# Shaping a minibinder against an AbiEi antitoxin domain protein

A phenylalanine, set in a loop just after a proline and a glycine, marked the site addressed here. It belonged to the target, an AbiEi antitoxin C-terminal domain-containing protein from Microbacteriaceae, whose neighbouring helices mixed nonpolar side chains with arginines.

Target sequence: MPRLLPTVLGPAFLPLAELCAACRDGDLIRLDDVFILVDEPDRADLRASALRTALPDVRAAEHLVAIGWTAAWIHGALDSAPWQHEMCVRADERASVRLAPRFVQRELRLRDYDEVLIAGLRVTTPRRTLHDLTRRSAHSPGFSSAEQRLARLVTGIVSPR

Starting binder, 63 residues: HRDRDRDRDRDREDEEEEREFARFMADRLGNALREFIASGGTDPELFQQLMLLYIAFLQMLAQ

The predicted pose of the binder on its target:
Amino acid sequence: MPRLLPTVLGPAFLPLAELCAACRDGDLIRLDDVFILVDEPDRADLRASALRTALPDVRAAEHLVAIGWTAAWIHGALDSAPWQHEMCVRADERASVRLAPRFVQRELRLRDYDEVLIAGLRVTTPRRTLHDLTRRSAHSPGFSSAEQRLARLVTGIVSPR
Amino acid sequence: HRDRDRDRDRDREDEEEEREFARFMADRLGNALREFIASGGTDPELFQQLMLLYIAFLQMLAQ
Repeated sequence: MPRLLPTVLGPAFLPLAELCAACRDGDLIRLDDVFILVDEPDRADLRASALRTALPDVRAAEHLVAIGWTAAWIHGALDSAPWQHEMCVRADERASVRLAPRFVQRELRLRDYDEVLIAGLRVTTPRRTLHDLTRRSAHSPGFSSAEQRLARLVTGIVSPR
Repeated sequence: HRDRDRDRDRDREDEEEEREFARFMADRLGNALREFIASGGTDPELFQQLMLLYIAFLQMLAQ
């Protein structure tokens, strides 16, 4: 049966109460601030699309790059979206974008090879994401599950399961 | 000429960053392996995965 609904469903498509009711009935799954059909595969382009719906619809938002734990989530290294999303503007672009309080905005020095485009969203690569996160945890003795998942993406090593 | 010198300096800086990344990751994974052994860890699949990652970053560093 061909699909007649958008892949990512937000309040602009149906009232929020109806989306929540469908989620309670098991027809939808919540993905960050949007909903997807229960049979839809959860992958990076869906996560990036979900994040894009929360970004302002202005030209300056084209300068935003998803980083840190948000990028890790998009790449599949986290099962759940972080409570607070991390975005940046490249230091050489110097754009000013006003974001909702759930976002933390930083300025990073990124090179073109530090970014990939996923469903129209700029995201740090798995390598750059891994580097950024492990530098934050440099004083911790462990190697987290998310860092392991990113390292497998970077090295191409397949998990035995 | 100046553009060539700038490109050579950039390539050298990028190579150093790649080596620093590989060294940093190998150090972190080495510490994680030592901690796993010291804690008496018995999960052979986790140990194997950490070891494979460690070796992969050591190989990147050797190149």

All structures and binding outcomes described here came from computational prediction, and none was measured.

In the starting model, the binder's first helix laid M25, R28 and L29 against that phenylalanine, target F143, while its second helix rested on the target between Q148 and P160. Each variant was made from the incumbent, the best design up to that point, and compared with it.

## 1. E17K, R28E, L52Y and L53F

Combining E17K, R28E, L52Y and L53F greatly reduced predicted binding. Binder E17 had formed a salt bridge with target R111, and binder R28 had hydrogen-bonded to the target backbone at S137, S140 and G142. On the second helix, L52 had touched target I157, and L53 target A151 and R152. The variant could not be placed reliably on the target, so the effects of the charge reversals and the bulkier rings could not be separated.

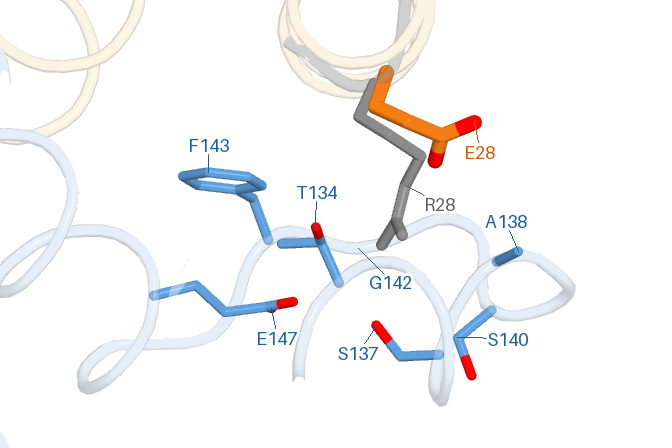
R28E laid onto the earlier pose near target S137, G142 and F143, with the old side chain gray, the new one orange and target residues blue. In every panel, a dashed line is a polar contact in that particular model; the discussion ignores those that don't recur across predictions.

## 2. E18Y, R28L, A32W and L46T

The variant carrying E18Y, R28L, A32W and L46T ranked far lower. It gave up the charge that paired binder E18 with target R127, along with the hydrogen-bonding group of binder R28. Binder A32 had only grazed target P141 and F143, as L46 had target Q148. No dependable binding arrangement emerged, and no single change could be blamed.

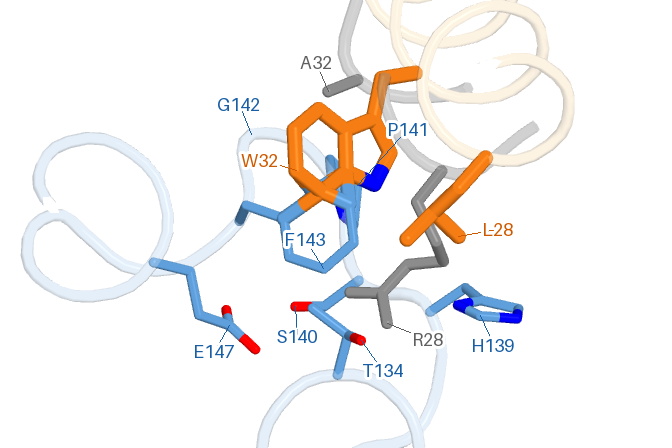
R28L and A32W beside target P141, G142 and F143.

## 3. E13T, E17I, E18F and R28Y

With E13T, E17I, E18F and R28Y, predicted binding was sharply reduced. Binder E13 had brushed target R111, while E17 and E18 had formed salt bridges with target R111 and R127, respectively. Removing these acids plausibly spoiled the match to a basic surface, but binder R28 was lost at the same time, and the complex was too uncertain to reveal new contacts.

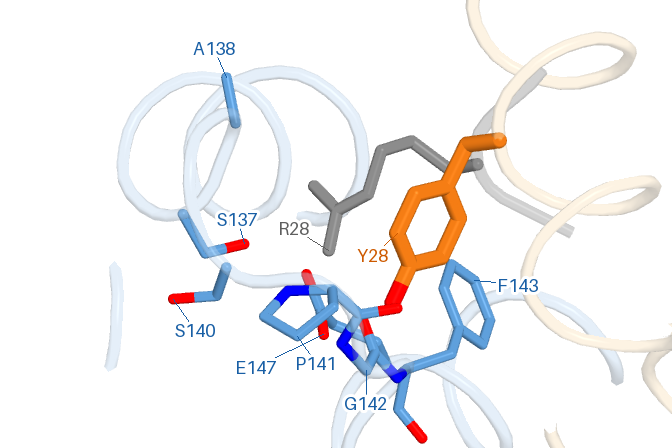
R28Y laid onto the earlier pose, near target S137, G142 and F143.

## 4. E18W

On its own, E18W ranked lower than the incumbent, which was still the starting design. The salt bridge to target R127 gave way to tryptophan packing against target R127 and V154. Binder F21 and M60 gained contacts, but F24 lost target R135, M25 lost target T134, and R28 lost its hydrogen bond to the side chain of target S137. The added nonpolar surface apparently did not repay the lost charge pair and the disturbance along the helix.

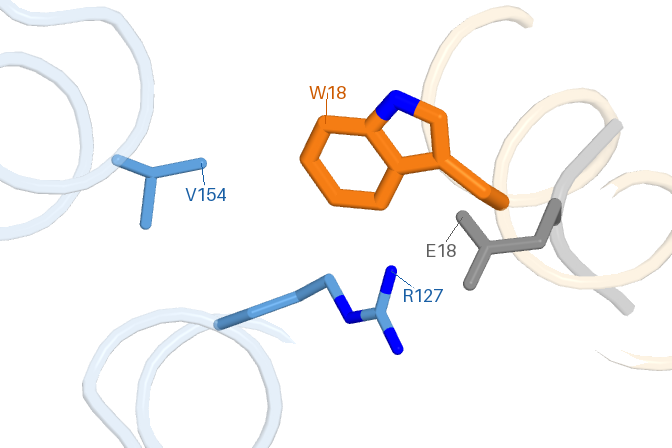
E18W beside target R127 and V154.

## 5. E18Y, L29F, L50T and F57L

A large reduction in predicted binding followed E18Y, L29F, L50T and F57L. Besides removing the acid facing target R127, these changes reshaped the packing: binder L29 had met target F143, L50 target Q148, and F57 target A151, V154 and T155. Without a credible model of the new complex, the cause remained unresolved.

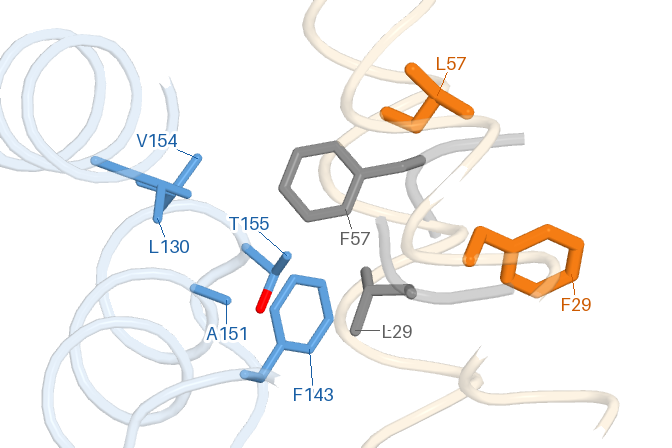
F57L and L29F with target F143, A151, V154 and T155.

## 6. A32S

The single change A32S reduced predicted binding. Where alanine had lightly touched target P141 and F143, serine hydrogen-bonded to the P141 backbone, and binder F21 gained contact with target L130. These gains did not explain the decline. One possibility was that the hydroxyl cost more to strip of water than its new bond returned.

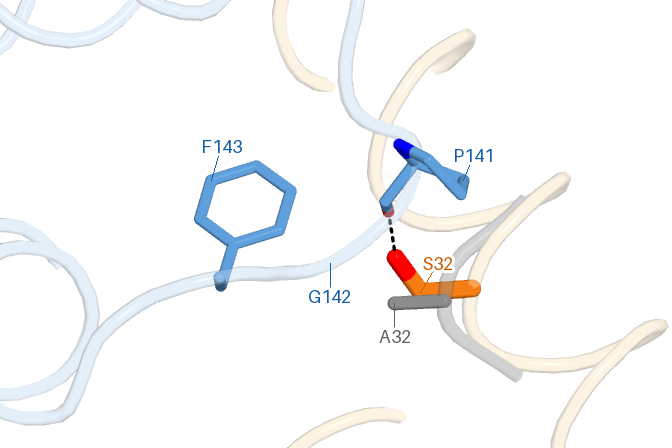
A32S beside target P141, G142 and F143.

## 7. R28L

R28L alone ranked far lower and left the binder without a convincing position. Arginine had lain against target F143 while donating hydrogen bonds around target S137, S140 and G142. Leucine offered a nonpolar surface but no donor, which suggested that packing alone was insufficient here. This change could also have accounted for the result of variant 2.

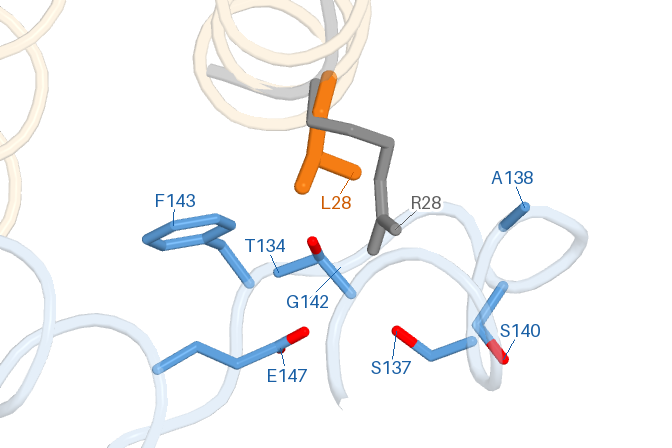
R28L laid onto the earlier pose, among target S137, S140, G142 and F143.

## 8. R28N

Predicted binding was also greatly reduced by R28N, again with no reliable placement. Asparagine could donate hydrogen bonds, but it probably lacked the reach and broad surface with which arginine had engaged both the target backbone and target F143.

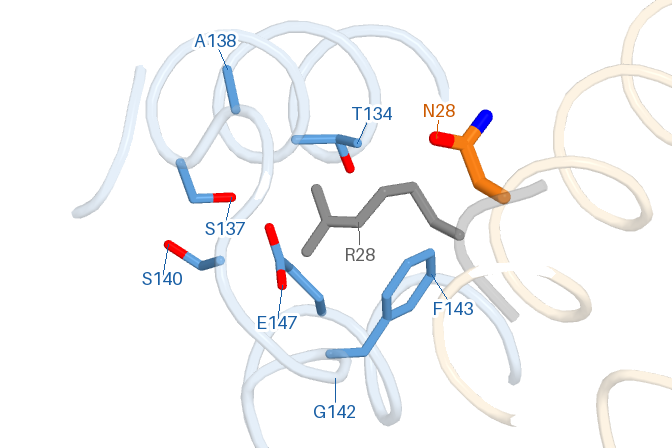
R28N among target T134, S137, G142 and F143.

## 9. R28H

R28H improved predicted binding, and the variant became the incumbent. Histidine gave up the bonds to target S137 and S140, kept the one to the G142 backbone, and nestled against target T134 and F143. Binder F21 also gained contact with target V154. Taken with leucine and asparagine, this suggested that position 28 needed a donor and a substantial packing surface together, as both arginine and the flat imidazole ring provided.

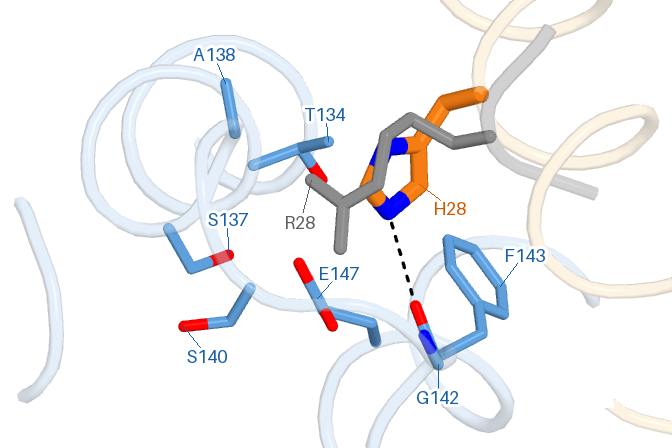
R28H among target T134, G142 and F143.

## 10. D14R

Adding D14R to the histidine design ranked higher, and the change was carried forward. Aspartate had formed a salt bridge with target R111 and touched target Y113, whereas arginine kept only the tyrosine contact. The contacts alone did not explain the gain. Arginine's long, flat-ended side chain may have suited the aromatic ring, or eased repulsion within an acidic stretch of the binder.

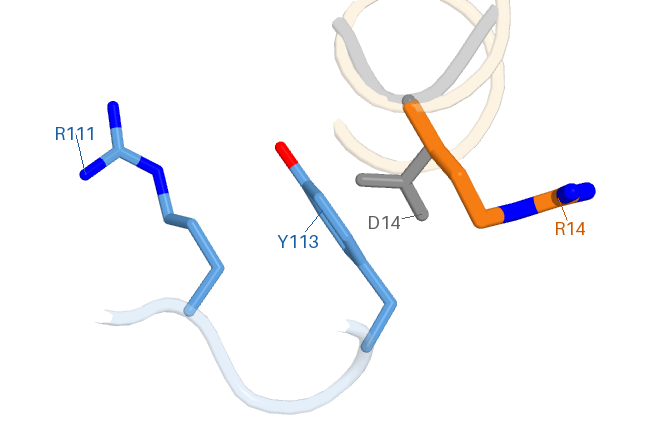
D14R beside target R111 and Y113.

## 11. E13D, E17D, F24E and H28R

Together, E13D, E17D, F24E and H28R improved predicted binding and gave a new incumbent. The shortened acids kept their partners, target R111 for binder D13 and target Y113 for D17, and position 17 no longer lay close to the like charge of target D114.

Binder F24 had rested on target H131, T134 and R135. Glutamate there kept the H131 contact, added a hydrogen bond to it and formed a salt bridge with R135. The restored binder R28 lay against target T134 and F143, hydrogen-bonded to S137 and the backbone of T134 and G142, and paired with target E147.

Elsewhere, binder R10 reached target Y113 and binder E20 paired with target R135, while the second helix lost some contacts. Better charge matching was a plausible explanation, although no change could be credited separately, including the return to arginine.

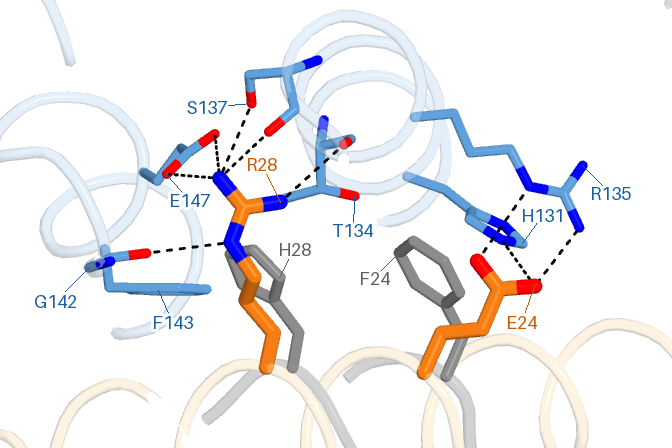
H28R and F24E with target H131, R135, F143 and E147.

## 12. E35D

E35D left predicted binding essentially unchanged, so the incumbent was retained. Glutamate had touched target P141 and hydrogen-bonded to the G142 backbone, while the shorter aspartate scarcely reached either. Those contacts therefore seemed to contribute little.

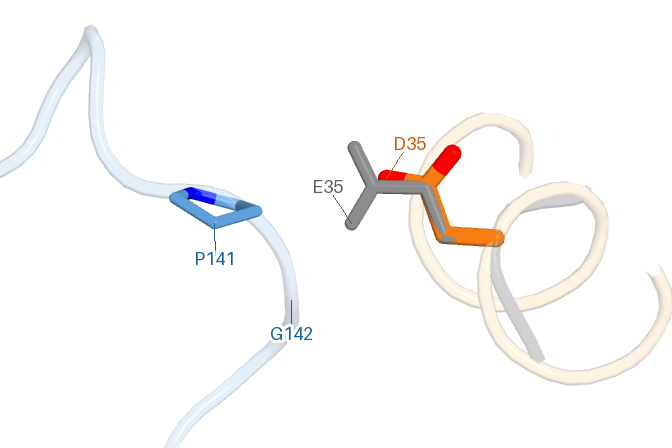
E35D beside target P141 and G142.

## 13. D13N, R14K, E24D and E35I

The combination of D13N, R14K, E24D and E35I ranked far lower, and the binder shifted on the target. Binder N13 lost the salt bridge to target R111, and neither it nor I35 held a steady contact. Binder K14 left target Y113 and lay near the like charge of target R24. Binder D24 still bonded to target H131 but no longer paired with target R135. The lost salt bridges may have mattered, though neither loss was tested alone.

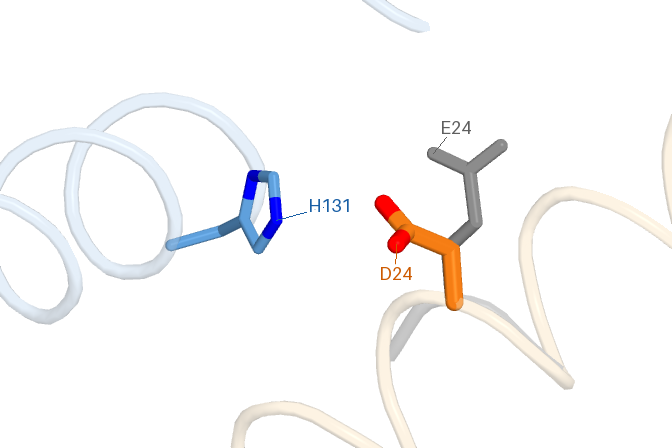
E24D beside target H131, with the old binder laid onto the new pose.

## 14. D13E, R14E, M25Q and L52E

Predicted binding fell steeply with D13E, R14E, M25Q and L52E. In a shifted complex, binder E13 and E14 kept target R111 and Y113, respectively, and E52 exchanged packing on target I157 for a salt bridge with target R152. Binder Q25 still touched target L130 but lost T134 and F143, and binder E20 lost its pairing with target R135. The new charge pair apparently could not offset these losses.

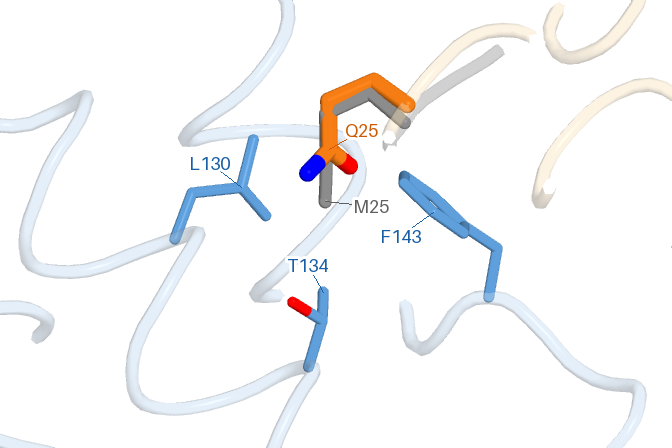
M25Q with target L130, T134 and F143.

## 15. M25Q

By itself, M25Q ranked far lower, with no trustworthy docked arrangement. Methionine had spanned target L130, T134 and F143. Glutamine was similar in length, so the likely problem was its polar amide meeting a largely nonpolar patch. This change could have been enough to explain variant 14.

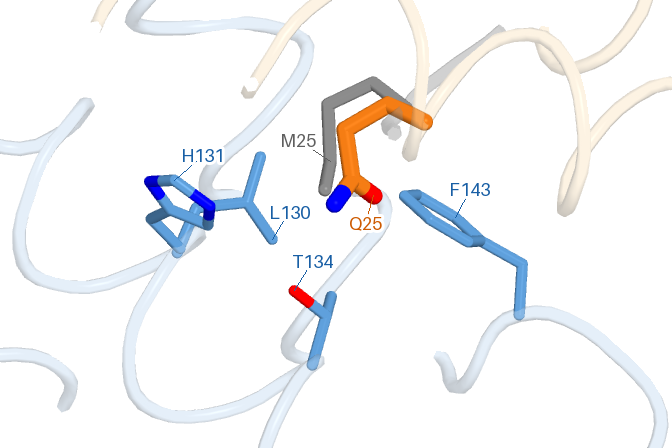
M25Q laid onto the earlier pose, near target L130, T134 and F143.

## 16. E24K, E35D, L53Y and F57R

Introducing E24K, E35D, L53Y and F57R greatly reduced predicted binding, and the incumbent stood. Lysine replaced an acid paired with target R135. Tyrosine enlarged a side chain that had fitted against target A151 and R152, and arginine brought charge where phenylalanine had covered target A151 and T155. The new contacts could not be modelled with confidence. Since E35D alone had been neutral, suspicion fell on the other changes.

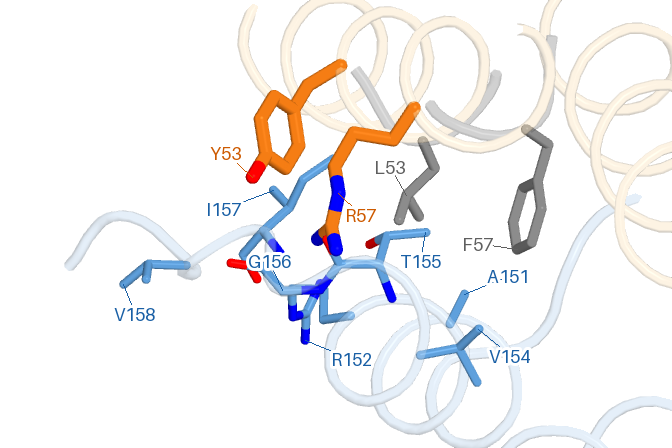
F57R and L53Y laid onto the earlier pose, near target A151, R152 and T155.

## The resulting design

Variant 11 was the best overall, ranking far above the start with a confidently predicted interface. It carried E13D, D14R, E17D and F24E, while position 28 had returned to arginine.

Final binder: HRDRDRDRDRDRDREEDEREFAREMADRLGNALREFIASGGTDPELFQQLMLLYIAFLQMLAQ

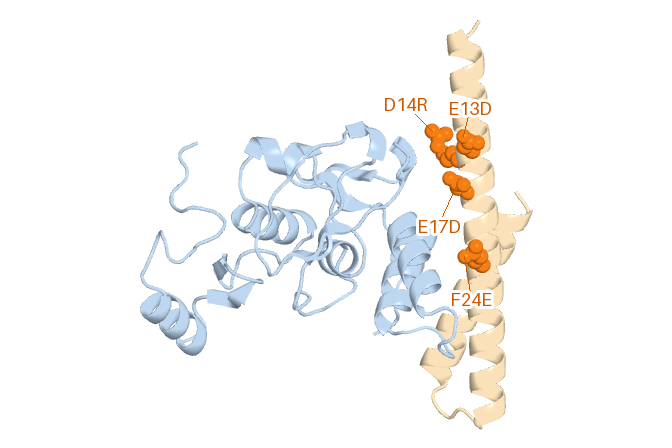
The whole final complex, with the target pale blue, the binder pale orange and side chains that differ from the start shown as orange spheres.

## What the target wanted

The predictions favored a nonpolar centre on target F143, formed by binder M25, R28 and L29. Position 25 preferred hydrophobic methionine to glutamine. Position 28 appeared to need arginine or histidine, able to pack against target F143 while donating a hydrogen bond to the G142 backbone. Binder F21, L52, L53 and F57 extended the packing, although none was changed alone.

Around that centre, the predictions favored acids at binder positions 13, 20 and 24, facing target R111 and R135, with arginine at 14 and aspartate at 17 against target Y113. Of these, only the arginine was supported by an isolated change. Position 35 accepted either acid.

The changes to avoid, as modelled, were glutamine at 25, leucine or asparagine at 28, tryptophan at 18 and serine at 32. An extra contact was no guarantee of better predicted binding, which seemed to depend more on matching each side chain's reach, polarity and charge to the surface it faced.